# Designing a nanobody against a DUF7352 domain-containing protein

Target, a DUF7352 domain-containing protein from Bacillota: MRTIYKYPLETADTQIIEVPGIFGFGNSFNKQFLCIDVQYGAPCLWCVVDTDSKQKRKIKLRIVGTGNPMPEFLGNEDYLGSYQLLEGQFVGHIFVEDIIEE

Starting nanobody, numbered sequentially along the chain: QVQLQESGGGLVQAGGSLRLSCAASGNISRAVSTGWYRQAPGKERELVASILSIGFEYYADSVKGRFTISRDNAKNTVYLQMNSLKPEDTAVYYCAALLIVSTGGGPGEGEPYRYWGQGTQVTVSS

A model of the two together, with the target as the first chain:
Amino acid sequence: MRTIYKYPLETADTQIIEVPGIFGFGNSFNKQFLCIDVQYGAPCLWCVVDTDSKQKRKIKLRIVGTGNPMPEFLGNEDYLGSYQLLEGQFVGHIFVEDIIEE
Amino acid sequence: QVQLQESGGGLVQAGGSLRLSCAASGNISRAVSTGWYRQAPGKERELVASILSIGFEYYADSVKGRFTISRDNAKNTVYLQMNSLKPEDTAVYYCAALLIVSTGGGPGEGEPYRYWGQGTQVTVSS
């Protein structure tokens, strides 16, 4: 069944989320990541998922703070969005760093 | 469940220093944030200092330049070094950690939950 999952996120440099199902073909994969927002002080990512899928896709996320060096291997097309914590004192920018098929 | 235990509070003269410690019963290195709040009599609890897992440090304007937050991930401990203390710093100081806890069900079912210590009294005399 196609639905929307919420993924609360750590504020570490990198983390992996496991997303059920296969999303799109070619370059449409990023359109399945809907938005980033903050709930109860934690950043969250909303994704379209397929709950009938037995296969989970591991997606490695990277957070880059405003003004910090952006790793050269990240492209602008890997960008998912940003969030603000601590009344805007910290702004985190989220990128897809890697997609791990299993 | 994570339990937080503060220590290092007490009575100190103005201009003095104290170091607060917060020992966690579990791993807090992956917490969304870990930090210190304080509550003076007749006031609401306020955030004093916080540290994010990525290492970003936040300080309230009233304590900038005087207080320093730090952590020792191997000991699951967060510290607040308080220098140049003023009578206005008198409060109960609480350690807090914001963690993502599983609520059951499938992937993406975690929820943010803030754990609190019991508090330690800091009193600054003039």
């Amino acid at each position: 069944m196609r639905t929307i999952y919420k993924y609360p996120l750590e504020t570490a440099d990198t983390q992996i989320i496991e997303v059920p199902g296969i999303f799109g073909f070619g370059n449409s994969f990023n359109k399945q990541f809907l938005c980033i927002d903050v709930q109860y002080g934690a950043p969250c990512l909303w994704c379209v998922v397929d709950t009938d899928s037995k296969q989970k896709r591991k997606i490695k996320l990277r957070i880059v703070g405003t003004g910090n060096p952006m790793p050269e291997f990240l492209g602008n097309e890997d960008y998912l969005g940003s969030y603000q914590l601590l009344e805007g004192q910290f702004v985190g920018h989220i990128f897809v760093e890697d997609i791990i098929e299993e | 469940q994570v339990q937080l235990q503060e220590s290092g509070g007490g009575l100190v003269q103005a201009g003095g220093s104290l170091r607060l410690s917060c020992a966690a019963s579990g791993n807090i290195s992956r917490a969304v944030s870990t930090g210190w709040y304080r509550q003076a009599p007749g006031k609401e609890r306020e955030l004093v200092a916080s540290i994010l897992s990525i290492g970003f440090e936040y300080y309230a304007d009233s304590v900038k330049g005087r207080f320093t937050i730090s952590r020792d991930n191997a000991k699951n401990t967060v510290y607040l070094q308080m220098n140049s203390l003023k009578p206005e710093d008198t409060a109960v100081y609480y350690c807090a950690a914001l963690l993502i806890v599983s609520t059951g069900g499938g992937p993406g079912e975690g929820e943010p939950y803030r754990y609190w210590g019991q508090g330690t009294q800091v009193t600054v005399s003039s």

All structures and binding effects described here are computed predictions, not measurements.

## Trial 1

Q: What does L52→I do in the binder's CDR2?

A: Predicted affinity decreases. Leucine rests against target L85, L86 and F90; isoleucine keeps F90 but trades the two leucines for T11. Branching closer to the backbone may fit less well here. The starting design remains the running best.

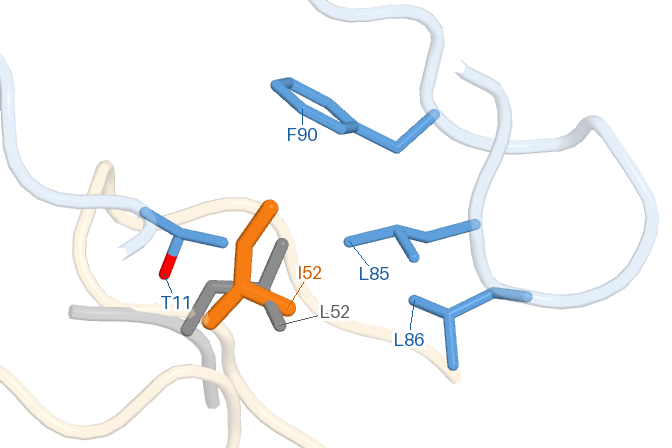
L52→I near target T11, L85, L86 and F90, with the old side chain gray, the new one orange and target residues blue. Throughout, dashed lines are the polar contacts of just the one model drawn; the description keeps to bonds found in a majority of the models.

## Trial 2

Q: How does R30→Y in CDR1 fare?

A: It is predicted to weaken binding sharply and is dropped. Arginine forms a salt bridge with target E10, while the tyrosine variant cannot be placed reliably on the target. A rigid ring may be hard to accommodate, though no contacts are available to confirm this.

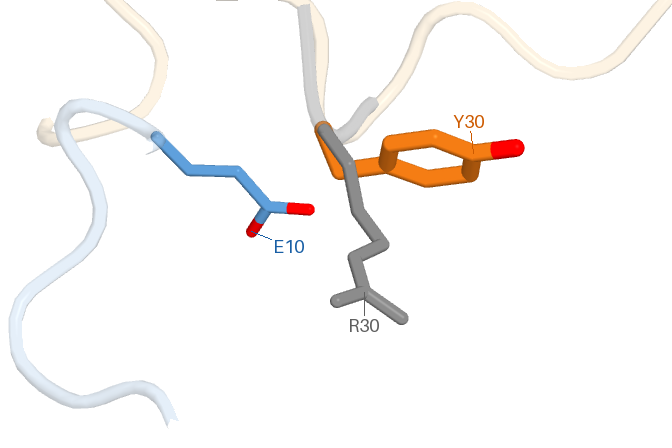
R30→Y with target E10.

## Trial 3

Q: What follows from G108→M in CDR3?

A: Predicted affinity increases, making this the running best. Glycine only grazes target K6 and Y7, whereas methionine lies against K6. Binder P107 leaves target K56, and both P107 and binder E109 gain backbone hydrogen bonds with K6. The benefit may come from the loop settling along this target strand.

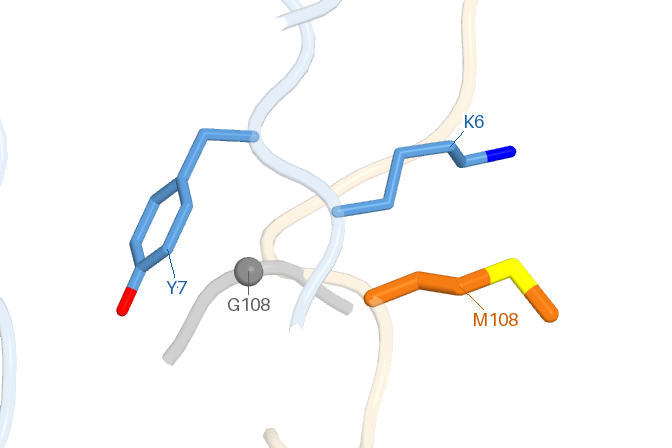
G108→M with target K6 and Y7.

## Trial 4

Q: What happens with L52→V in CDR2?

A: Predicted affinity decreases steeply, so leucine stays. No dependable binding arrangement emerges to replace the one in which it meets target L85, L86 and F90. Valine shares isoleucine's early branch and is shorter, suggesting that both shape and reach matter.

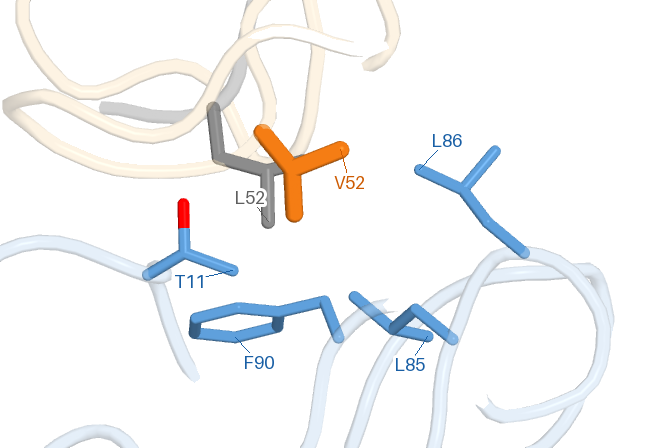
L52→V with target T11, L85, L86 and F90.

## Trial 5

Q: What is the effect of G110→E in CDR3?

A: Predicted affinity is essentially unchanged, and the replacement is not kept. Glycine brushes target P8; glutamate finds no lasting partner. Backbone bonding to target K6 passes from binder P107 and E109 to G106, so the loop seems to exchange one arrangement for a comparable one.

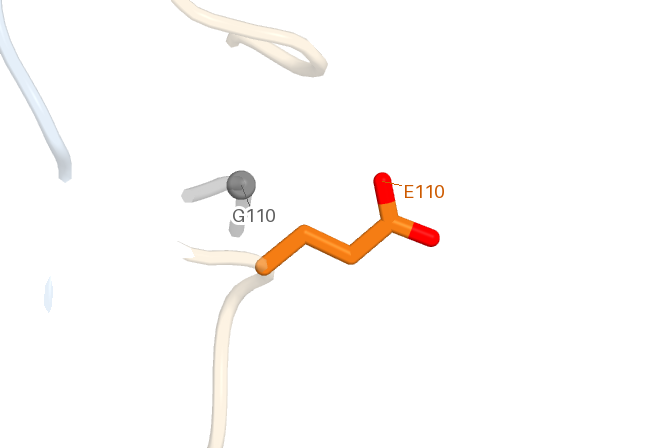
G110→E with the old binder laid onto the new pose and no target residue close enough to draw.

## Trial 6

Q: How does I54→N + G110→K, spanning CDR2 and CDR3, perform?

A: The pair is predicted to strengthen binding and becomes the running best. N54 preserves the backbone hydrogen bond with target T11 and touches A12, giving up isoleucine's contacts with D13, I63 and F90. K110 leans on target P8, which glycine hardly reached, as does binder P112. Binder M108 and E109 loosen their hold on target K6. A polar residue may suit the T11 loop, and lysine's long stem may suit proline, but neither replacement can be credited separately.

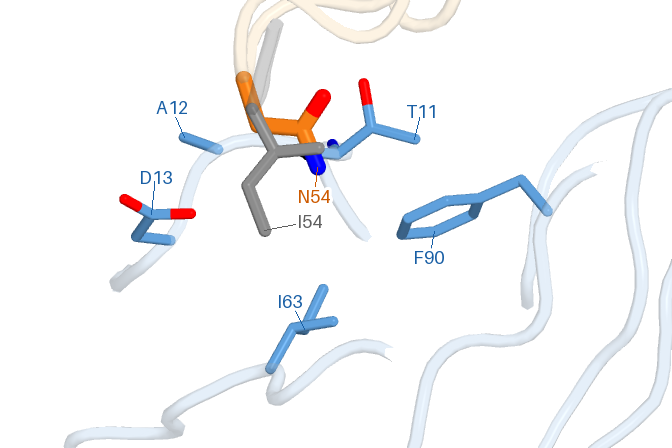
I54→N with target T11, A12, D13, I63 and F90.

## Trial 7

Q: What comes of M108→G, restoring the original CDR3 residue?

A: Predicted affinity decreases greatly, and methionine is retained. It scarcely touches target K6 by now, yet with glycine that contact fades and the nanobody binds in a different pose. So faint a contact does not explain the loss; added loop flexibility might matter in this particular sequence.

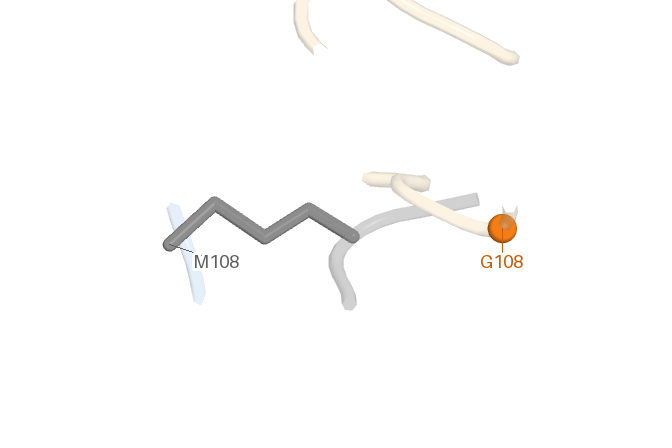
M108→G with the old binder laid onto the new pose and no target residue close enough to draw.

## Trial 8

Q: What does V32→I do in CDR1?

A: Predicted affinity holds level, so valine stays. Both residues hydrogen-bond to target T11 through their backbone and sit against A42. The extra carbon is tolerated but finds no new partner.

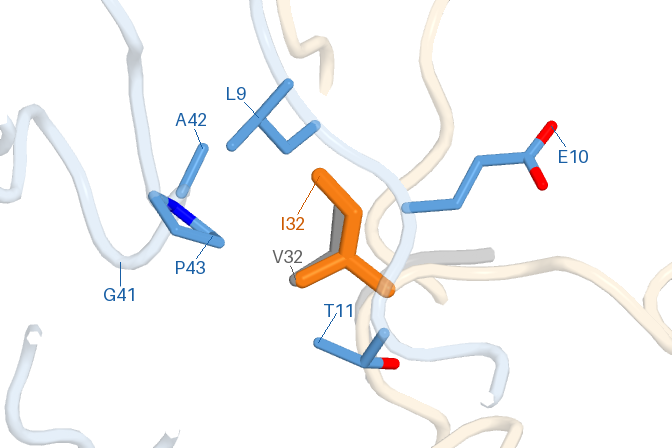
V32→I with target L9, E10, T11, G41, A42 and P43.

## Trial 9

Q: And V32→S at the same position?

A: This is predicted to weaken binding and is set aside. Serine keeps the bond to target T11 and adds one to the backbone of L9, but loses A42. The nonpolar contact that valine and isoleucine provide appears to be worth more.

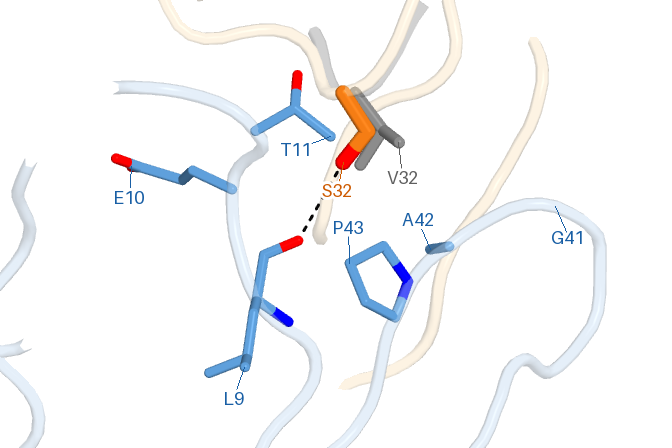
V32→S with target L9, E10, T11, G41, A42 and P43.

## Trial 10

Q: How does I100→R in CDR3 fare?

A: Predicted affinity decreases, leaving the running best as it is. Arginine retains isoleucine's contacts with target P8, L9 and E10, adding a salt bridge to E10 and a hydrogen bond to Q15. Meanwhile, binder K110 loses target P8 as the loop shifts. The new bonds may not repay that shift or the cost of stripping water from a charge.

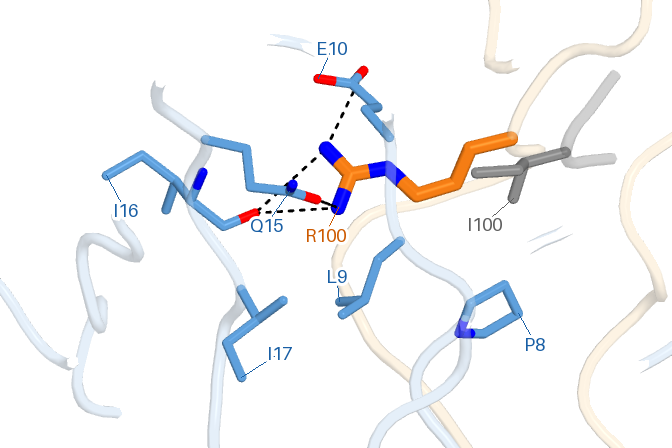
I100→R with target P8, L9, E10, Q15, I16 and I17.

## Trial 11

Q: What follows from A31→G in CDR1?

A: Predicted affinity increases, and this becomes the running best. Alanine only skims target T11, while glycine forms a backbone-to-backbone hydrogen bond with it. Binder V32 gains target P43, though binder L98 loses target A42. Removing the methyl group plausibly lets the backbone turn toward T11.

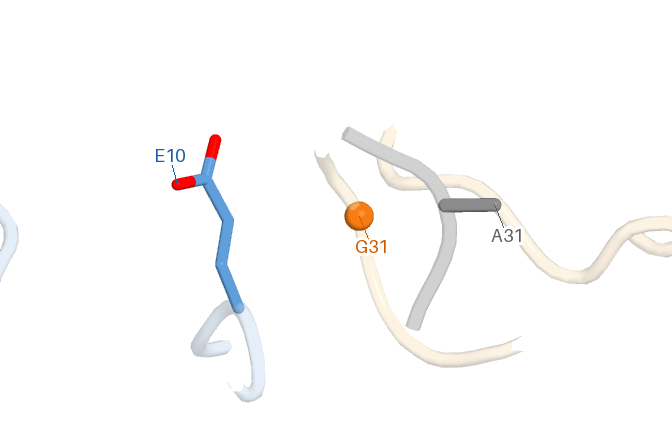
A31→G with target E10.

## Trial 12

Q: What happens with N54→H in CDR2?

A: The replacement is predicted to weaken binding, so asparagine stays. Histidine keeps the backbone bond and the contacts with target T11 and A12, and reaches F90. However, asparagine's additional hydrogen bond to the T11 backbone disappears, as does binder L52's contact with T11. The small amide seems to match this loop better than a ring.

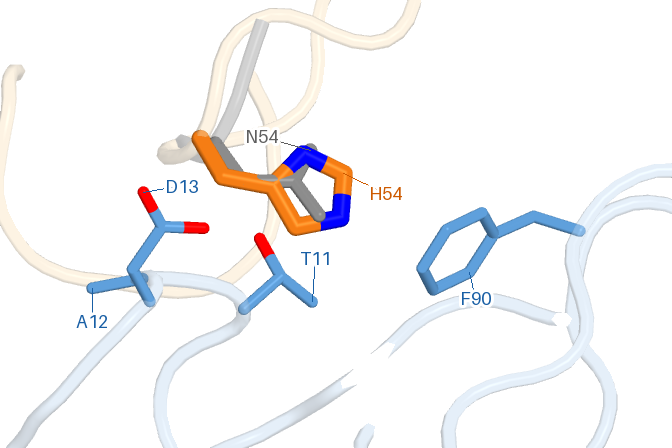
N54→H with target T11, A12, D13 and F90.

## Trial 13

Q: What is the effect of G31→H + F56→L, in CDR1 and CDR2?

A: Predicted affinity decreases substantially, and both are discarded. H31 lacks glycine's backbone bond with target T11, and binder N54 loses its own, although binder S53 gains a hydrogen bond there. L56 holds target L86 and F90 but misses Q89, which phenylalanine reaches. Disturbed bonding around T11, the smaller side chain at 56, or both could be responsible.

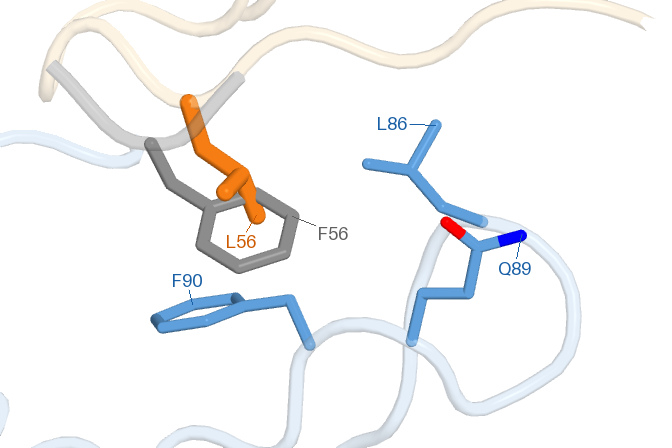
F56→L with target L86, Q89 and F90.

## Trial 14

Q: What does M108→G do now that the binder carries G31?

A: Predicted affinity stays about the same, and the running best keeps methionine. M108 now rests on target Y5, whereas glycine just brushes Y5 and K6. Binder P107 picks up target E18 and P20, and binder L98 regains target A42, perhaps compensating. Compared with trial 7, this suggests that methionine's value depends on the surrounding sequence.

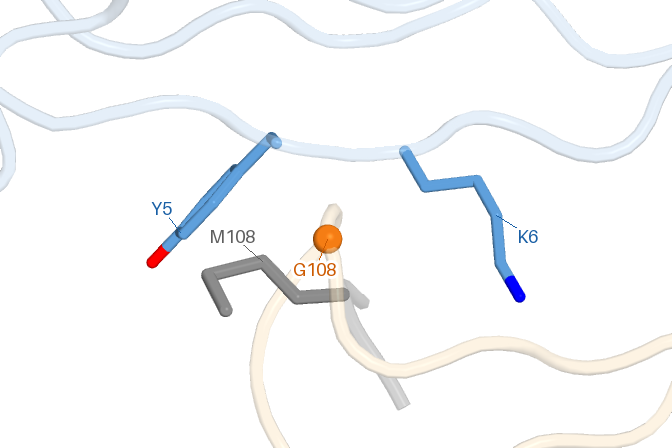
M108→G with target Y5 and K6.

## Trial 15

Q: How does L98→E + I100→P in CDR3 perform?

A: The pair is predicted to weaken binding severely and is not adopted. Leucine covers target G41, and isoleucine covers P8, L9 and E10; the variant yields no trustworthy complex. A charge on a nonpolar contact or a proline constraining the loop could be disruptive, but their effects cannot be separated.

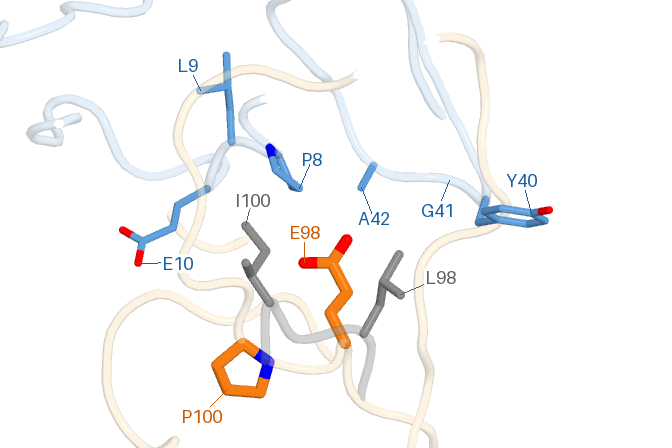
L98→E + I100→P laid onto the earlier design's pose, with target P8, L9, E10, Y40, G41 and A42.

## Trial 16

Q: What comes of R30→G in CDR1?

A: Predicted affinity shows no clear change, so arginine remains. Glycine gives up the salt bridge with target E10 and a hydrogen bond to the T14 backbone. These bonds seem dispensable here, so the loss in trial 2 may reflect tyrosine's bulk more than the missing charge.

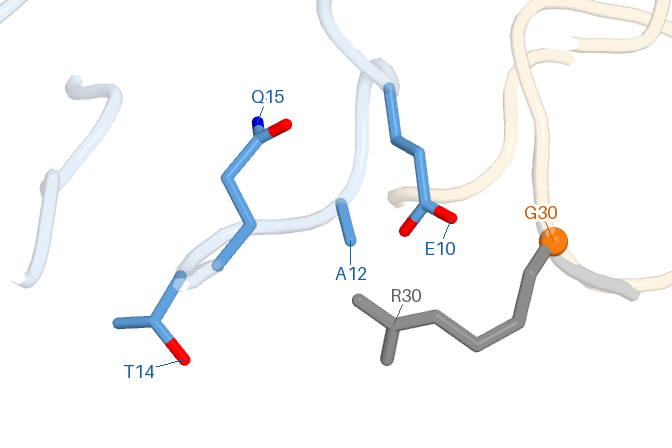
R30→G with target E10, A12, T14 and Q15.

## The overall best design

The design from trial 11 finishes first, carrying A31→G + I54→N + G108→M + G110→K. Its predicted affinity is far higher than the starting design's, and its interface is modelled with confidence.

Final sequence: QVQLQESGGGLVQAGGSLRLSCAASGNISRGVSTGWYRQAPGKERELVASILSNGFEYYADSVKGRFTISRDNAKNTVYLQMNSLKPEDTAVYYCAALLIVSTGGGPMEKEPYRYWGQGTQVTVSS

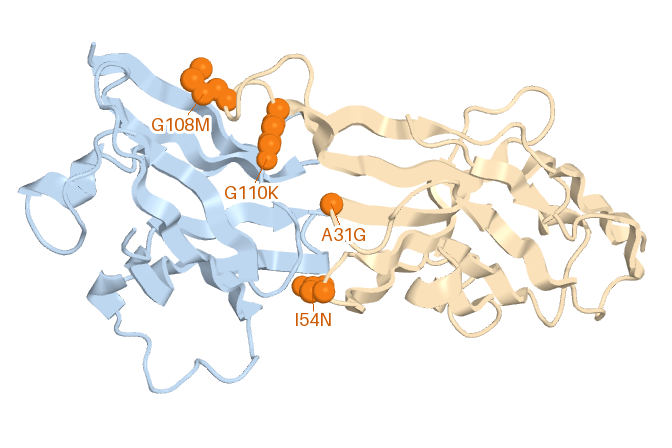
The final complex, with the target pale blue, the binder pale orange and side chains that differ from the start as orange spheres.

## What does this target want from a binder?

The predictions favor backbone hydrogen bonds to target T11 from binder positions 31, 32, 53 and 54, with glycine at 31 and asparagine over histidine at 54.

Around that center, they favor well-fitted nonpolar side chains: valine or isoleucine at binder 32 against target A42, leucine at binder 52 against target F90, and isoleucine at binder 100 along target P8 to E10. Binder F56 and Y58 cover target L86 and Q89, binder L98 meets target G41, and binder K110 and P112 rest on target P8, though none is tested by a single replacement of that residue. Binder M108 helps in some backgrounds, and the salt bridge from binder R30 appears optional.

On the binder, the predictions argue against isoleucine or valine at 52, tyrosine at 30, serine at 32, arginine at 100, and the pairs G31→H + F56→L and L98→E + I100→P. Extra polar bonds do not reliably make up for displacing a nonpolar side chain that fits.